User: The target is the cell division protein ZapA from Bradyrhizobium, or possibly one domain of it.

Its sequence is: MTSYSMIKVGNDYVVQANDKCILKVGSRRRAAQLISEATDLLNALAAVESPEIAPEAPSLQRETPELP

The starting design, an 87-residue minibinder, is: HPSLADKMLAIRFLKIIVALYIRILGNIKMWKRMVKRKKKKLKKAGGEDEERIKREIRMLKRKIRISYMLKKKAEKMMQKIIDIIMQ

A model of the two together, with the target as the first chain:
Amino acid sequence: MTSYSMIKVGNDYVVQANDKCILKVGSRRRAAQLISEATDLLNALAAVESPEIAPEAPSLQRETPELP
Amino acid sequence: HPSLADKMLAIRFLKIIVALYIRILGNIKMWKRMVKRKKKKLKKAGGEDEERIKREIRMLKRKIRISYMLKKKAEKMMQKIIDIIMQ
């Protein structure tokens, strides 16, 4: 389980994954967006790997369901 | 301009996303093989086996479809992180 957090350091925002720093950017919005995207990707991947459920894409983004 | 230390942090994040990307690719390859095998079994199946195998194929195709969406999301994320490193 990967846990993301964010702290402000001076004028920058530092993102941590399991208490390990992985990103420093000057925008809170950019940091929050990257955390959200990484979290959504990880959760969606875990859901699709589940053996008993054909998941609907759990992405919070509203993508057109263009299916093969 | 991000500092060298900031770039090294972004490389850590990139490694995390690359690992997920590789996992997604492996899943797609595995599920495609399973679909191929189940399609062969379907040609000789009847009754309850036919219905079950069709359901399994639909489930696998859905997993593959979702995984291609995740692959594209991972690629876009990797590019965003690379852009940060290369500023």

Where does it sit on the target?

Advisor: Its two helices lie against a target helix, running roughly from Arg30 to Glu49, and a neighbouring strand that includes Lys20 to Lys24. The site mixes nonpolar side chains with charged ones. All structures and binding changes discussed here are computed predictions, not experimental observations.

User: Binder Lys38, in the first helix, has no stable contact with the target. Is the Lys38 to Arg variant a stronger binder?

Advisor: No, it is predicted to bind about as well. Arginine keeps the positive charge and also finds no lasting partner, although binder Asn27 now rests against target Glu49. The starting design remains the baseline, the design each new substitution is made on and compared with.

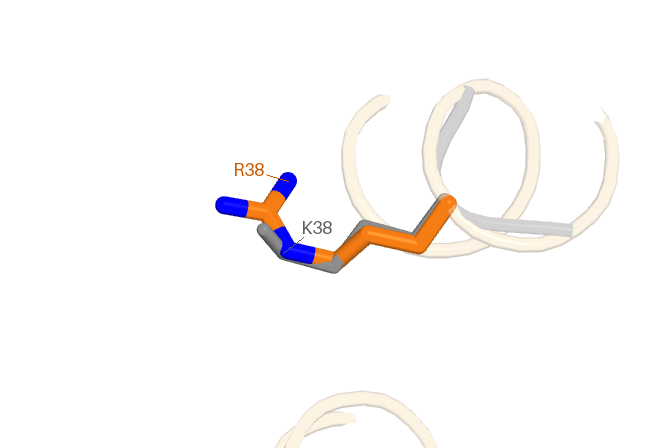
Binder Lys38 to Arg, with the old side chain gray and the new one orange; target residues, blue in close-ups, are too distant to appear here. These views use one predicted model apiece and draw its polar contacts as dashes; only those that persist from model to model count as bonds in the text.

User: Binder Phe13 lies against target Ile22, Leu23, Leu34 and Ala38. Would Phe13 to Ile likely compromise the binder's hold?

Advisor: Yes, the predicted hold weakens, so Phe13 stays. Isoleucine only grazes target Leu34, Ile35 and Ala38. Binder Asp6 also loses its salt bridge to target Lys24, and binder Leu9 leaves target Cys21. The aromatic ring probably spans the gap between strand and helix in a way that a shorter, branched side chain cannot.

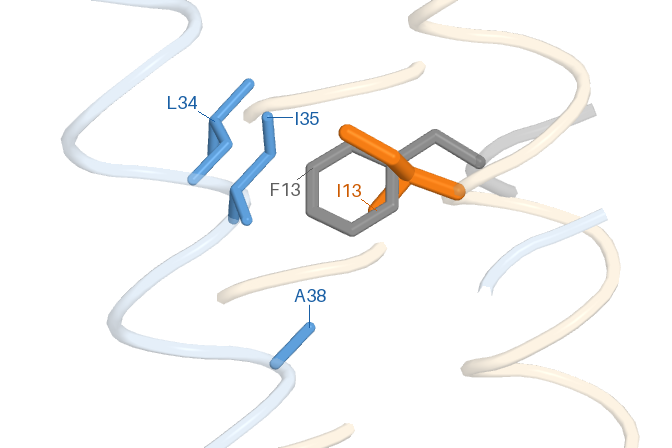
Binder Phe13 to Ile, with the old binder overlaid on the new pose, near target Leu34, Ile35 and Ala38.

User: In the second helix, binder Met77 rests on target Glu37 and Ala38. Is Met77 to Leu a gain or a loss for binding?

Advisor: A predicted gain, and this design becomes the baseline. Leucine keeps both partners, while binder Ala74 now meets target Leu41 and binder Lys80 settles against target Glu37. Leucine is less flexible than methionine and may seat this helix more snugly.

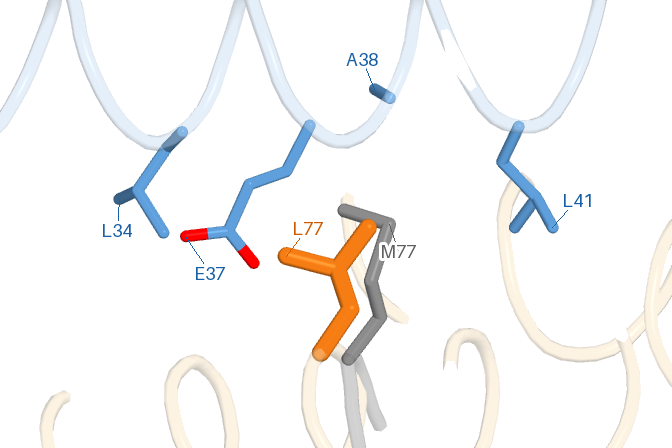
Binder Met77 to Leu, with target Leu34, Glu37, Ala38 and Leu41.

User: Binder Leu20 touches target Leu41 and Leu45, binder Asn27 hydrogen-bonds to target Glu49, and binder Lys63 bonds to the backbone of target Val48 and Ser50. Do Leu20 to Tyr, Asn27 to Tyr and Lys63 to Ser together make a stronger binder?

Advisor: No, modelled binding is about the same, and the baseline stands. Tyr20 hydrogen-bonds to target Tyr4 and adds target Leu42 to its contacts, while Tyr27 keeps the bond to target Glu49 and reaches Leu45. Ser63 loses the backbone bonds, however, and binder Ile24 leaves target Leu45. The gains and losses may cancel.

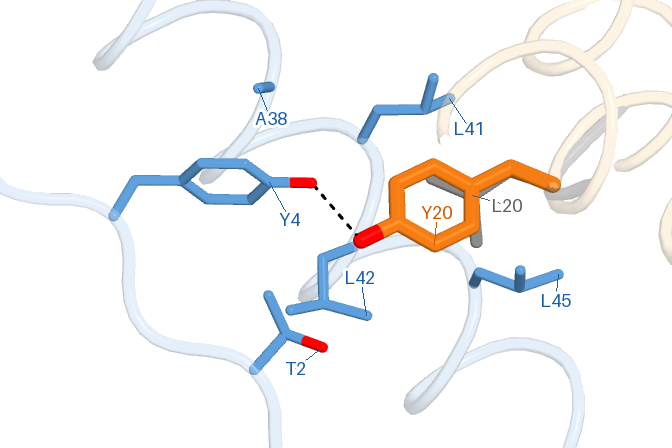
Binder Leu20 to Tyr, with target Tyr4, Leu41, Leu42 and Leu45.

User: Binder Arg55 has no lasting target contact, binder Glu56 touches target Ile53, and binder Met59 touches target Glu52 and Ile53. Would Arg55 to Lys, Glu56 to Gln and Met59 to Arg compromise the hold?

Advisor: Unlikely; the computed hold stays about the same, and none is kept. Arg59 forms a salt bridge with target Glu52, but Lys55 and Gln56 have no steady partner. The new charge pair may merely offset the packing lost on target Ile53.

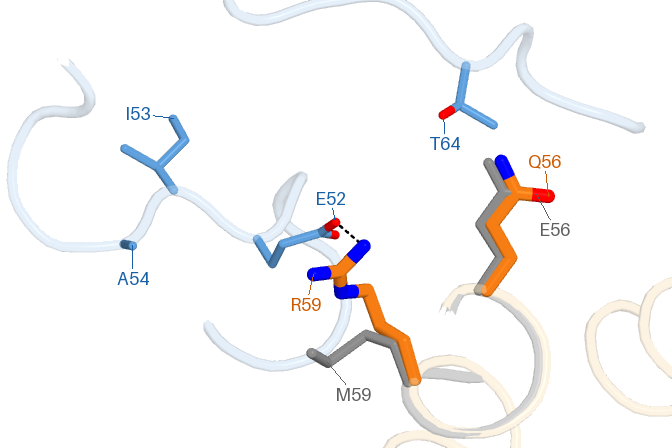
Binder Met59 to Arg and Glu56 to Gln, with target Glu52, Ile53 and Ala54.

User: Binder Leu20, in the first helix, sits against target Leu41 and Leu45. Is Leu20 to Asp a gain or a loss?

Advisor: A gain, by the prediction, so Asp20 joins the baseline. Aspartate only brushes target Leu41, Leu42 and Leu45, and a charge beside leucines is usually costly, so its own contacts do not explain the result. Elsewhere, binder Phe13 gains target Tyr4 and binder Asn27 leans on target Glu49, while binder Met59 leaves target Ile53. A small shift in seating may be responsible.

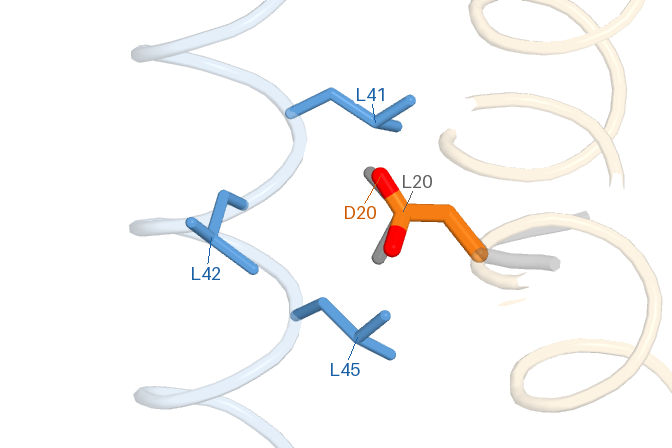
Binder Leu20 to Asp, with target Leu41, Leu42 and Leu45.

User: Binder Lys38 still lacks a steady partner. On this baseline, is the Lys38 to Arg variant a stronger binder?

Advisor: No, it is expected to bind about as well, so lysine stays. Arginine again makes no persistent contact, probably because the position lies outside the interface.

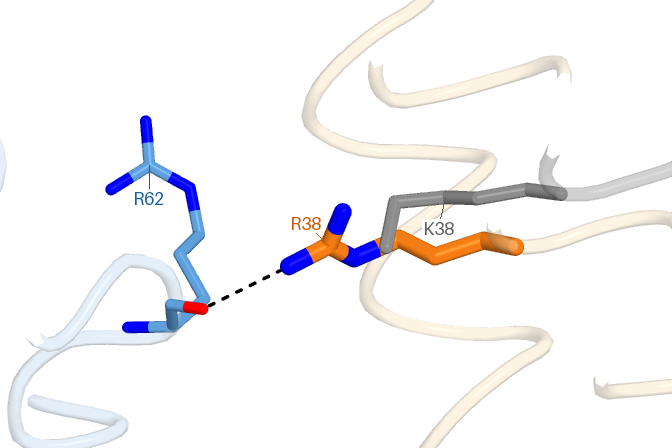
Binder Lys38 to Arg, with target Arg62.

User: Binder Arg12 hydrogen-bonds to the backbone of target Cys21 and touches Ile22. Binder Lys73 grazes target Leu41, and binder Ile84 contacts target Leu23 and Arg30. Would Arg12 to Glu, Lys73 to Ala and Ile84 to Asp compromise the hold?

Advisor: Yes, the modelled hold is weaker, and the baseline is unchanged. Glu12 and Asp84 form salt bridges with target Lys20 and Arg30 respectively, and Ala73 still grazes target Leu41. But the backbone bond and the packing at positions 12 and 84 disappear. Exposed charge pairs may not repay those losses, though no single substitution can be blamed.

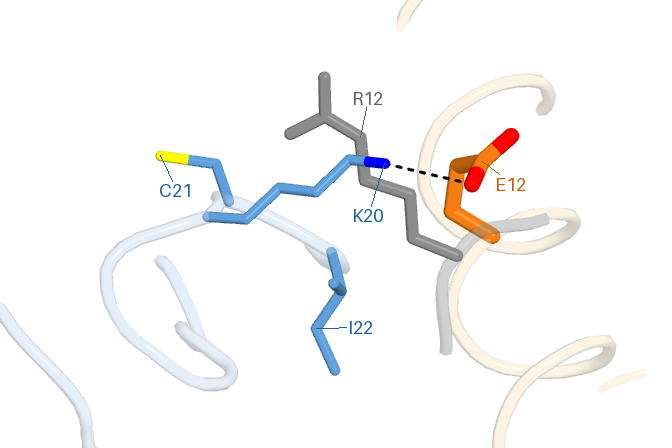
Binder Arg12 to Glu, with target Lys20, Cys21 and Ile22.

User: Binder Lys80 lies along target Leu34 and forms a salt bridge with target Glu37. Is Lys80 to Gln a gain or a loss?

Advisor: Seemingly neither; the prediction is a wash, and Lys80 stays. Glutamine still touches target Leu34 and hydrogen-bonds to target Gln33 and Glu37, which plausibly makes up for the salt bridge.

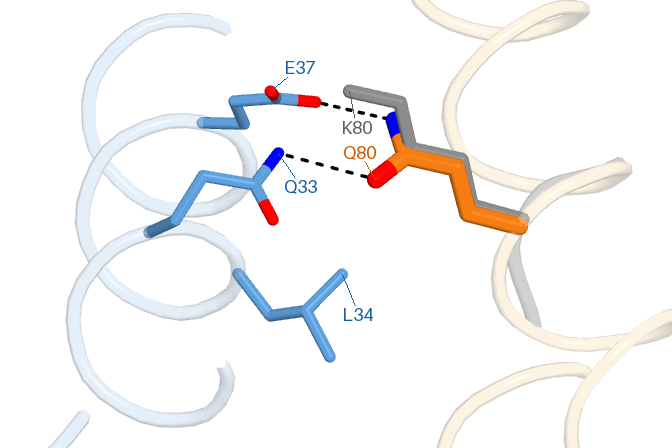
Binder Lys80 to Gln, with target Gln33, Leu34 and Glu37.

User: Binder Met59 now touches only target Glu52. Is the Met59 to Ile variant a stronger binder?

Advisor: No, predicted binding is similar, so it is not adopted. Isoleucine contacts target Glu52 and Ile53, and binder Glu56 and Leu60 also reach that Ile53. Extra packing at this edge of the site seems to count for little.

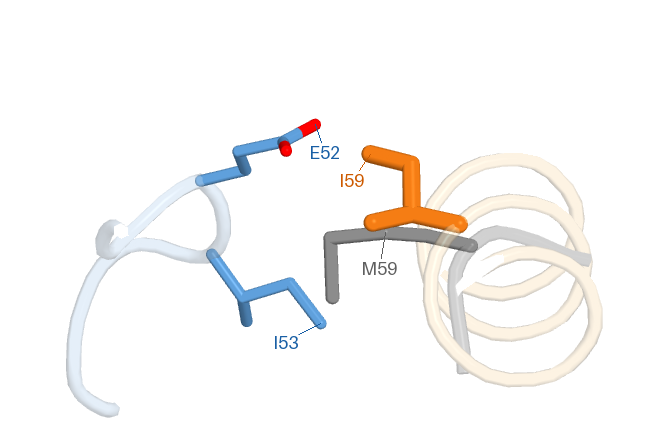
Binder Met59 to Ile, with target Glu52 and Ile53.

User: Binder Lys41 makes no consistent contact with the target. Would Lys41 to Met compromise the hold?

Advisor: Unlikely; the computed hold is much the same, and the baseline stands. Methionine finds no partner either, so removing this charge probably matters little to the interface.

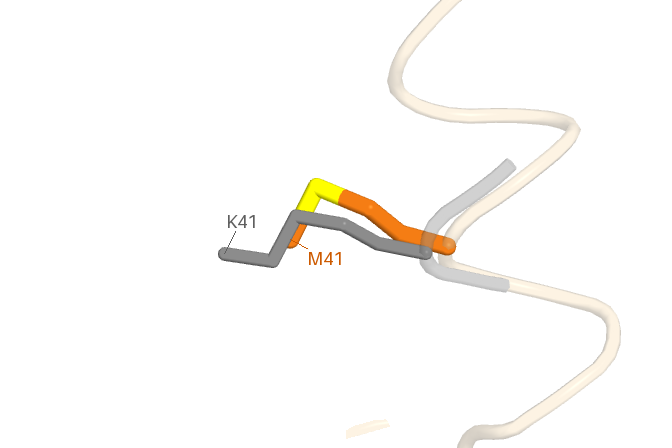
Binder Lys41 to Met, with no target residue near enough to draw.

User: Binder Ile16 rests on target Ile22, binder Ile17 brushes target Tyr4, Ala38 and Leu41, and binder Glu51 has no stable contact. Are Ile16 to Leu, Ile17 to Leu and Glu51 to Lys together a gain or a loss?

Advisor: A predicted gain, and all three enter the baseline. Leu16 stays on target Ile22, Leu17 just reaches target Tyr4, and Lys51 has no steady partner. Target Leu34 gains binder Ile81 but loses binder Phe13. Leucine favors helices more than isoleucine does, which may help, but the contacts give no clear explanation and the credit belongs to the group.

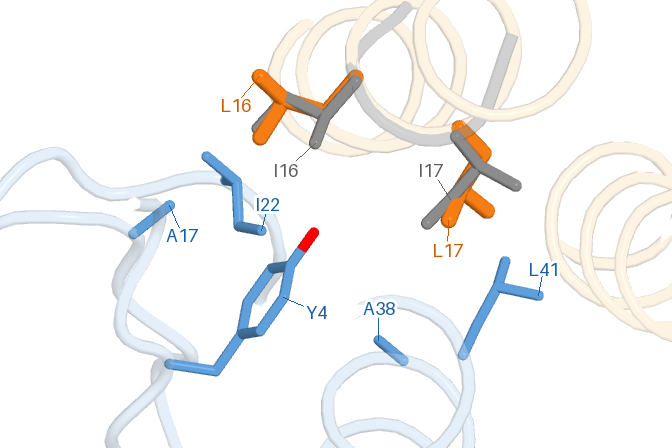
Binder Ile16 to Leu and Ile17 to Leu, with target Tyr4, Ile22, Ala38 and Leu41.

User: Binder Ser67 lightly touches target Val48. Is the Ser67 to Val variant a stronger binder?

Advisor: No, it is modelled to bind about as well, so serine stays. Valine makes fuller contact with target Val48, but the added nonpolar surface may be too small to matter.

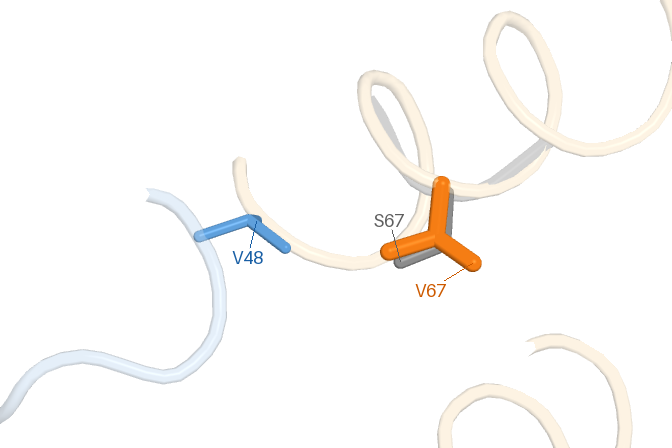
Binder Ser67 to Val, with target Val48.

User: Binder Arg12 lies against target Lys20 and Ile22 and bonds to the Cys21 backbone. Binder Leu16 also touches target Ile22, and binder Ile24 touches target Leu45. Would Arg12 to Trp, Leu16 to Glu and Ile24 to Tyr compromise the hold?

Advisor: Yes, severely in the prediction, and none is kept. Trp12 retains the packing but lacks the backbone bond, and Glu16 gives up target Ile22 for a hydrogen bond to target Thr2. Tyr24 keeps target Leu45 and bonds to the backbone of target Leu41, yet binder Leu70, Ala74 and Lys80 each lose a contact on the target helix. The combination probably unsettles both binder helices.

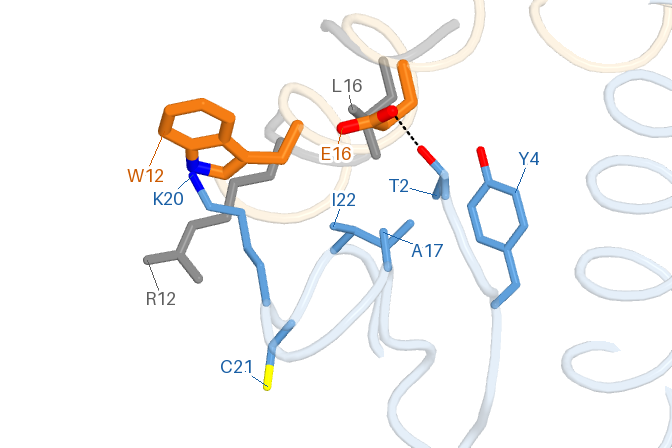
Binder Arg12 to Trp and Leu16 to Glu, with target Thr2, Lys20, Cys21 and Ile22.

User: Binder Ala10 only skims target Ile22 and Leu23. Is Ala10 to Phe a gain or a loss?

Advisor: A large predicted loss, so alanine stays. The new ring contacts target Leu23 and Val25, but binder Phe13 loses target Leu23 and binder Arg12 moves off target Lys20. The added bulk probably crowds its neighbours away from the strand.

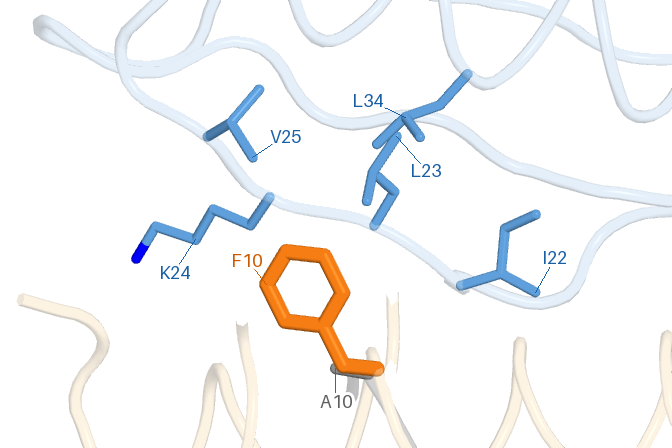
Binder Ala10 to Phe, with target Ile22, Leu23, Lys24 and Val25.

User: Binder Leu16 touches target Ile22, binder Asp20 now rests on target Leu41 and Leu45, and binder Lys80 contacts target Leu34 and pairs with Glu37. Do Leu16 to Ile, Asp20 to Leu and Lys80 to Gln make a stronger binder?

Advisor: No, it is predicted to be far weaker, and the baseline holds. Ile16 keeps target Ile22, Leu20 only grazes the nearby target leucines, and Gln80 keeps target Leu34 and hydrogen-bonds to Glu37. Binder Asn27 loses its packing against target Glu49. On earlier baselines, Lys80 to Gln alone was neutral and Asp20 outdid leucine, so position 20 is a suspect, but this design does not isolate it. The contacts hardly explain so large a drop.

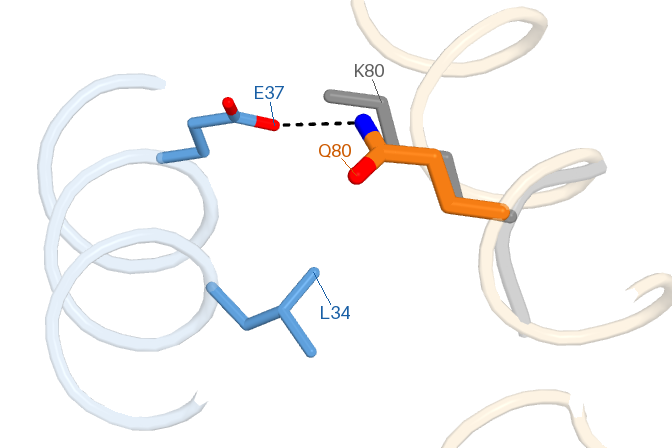
Binder Lys80 to Gln, with target Leu34 and Glu37.

User: Which design is best overall?

Advisor: The one carrying Ile16 to Leu, Ile17 to Leu, Leu20 to Asp, Glu51 to Lys and Met77 to Leu. It is predicted to bind far better than the start, and its interface is modelled with confidence.

Its sequence is: HPSLADKMLAIRFLKLLVADYIRILGNIKMWKRMVKRKKKKLKKAGGEDEKRIKREIRMLKRKIRISYMLKKKAEKLMQKIIDIIMQ

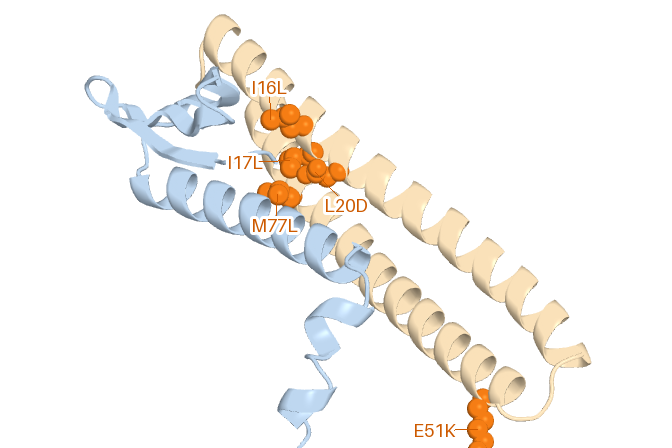
The whole final complex, with the target pale blue, the binder pale orange and side chains that differ from the start as orange spheres.

User: What does this target want from a binder?

Advisor: Along the target strand, the predictions favor an aromatic Phe13 and a small Ala10 on the binder. Combined substitutions also suggest keeping binder Arg12 for its backbone bond to target Cys21, and leucines at 16 and 17, with Leu16 covering target Ile22.

Along the target helix, they favor binder Leu77 over methionine and, for unclear reasons, Asp20 over leucine. Binder position 80 accepts lysine or glutamine as a partner for target Glu37. Binder Leu9, Trp31, Ile66 and Leu70 supply further nonpolar contacts, and binder Arg23 pairs with target Glu49, though none of these is varied here. Substitutions at binder positions 38, 41, 59 and 67 make little predicted difference.

The predictions argue against adding bulk at position 10, removing the ring at 13 and, less certainly, trading packing or a backbone bond for acidic side chains at 12, 16 and 84.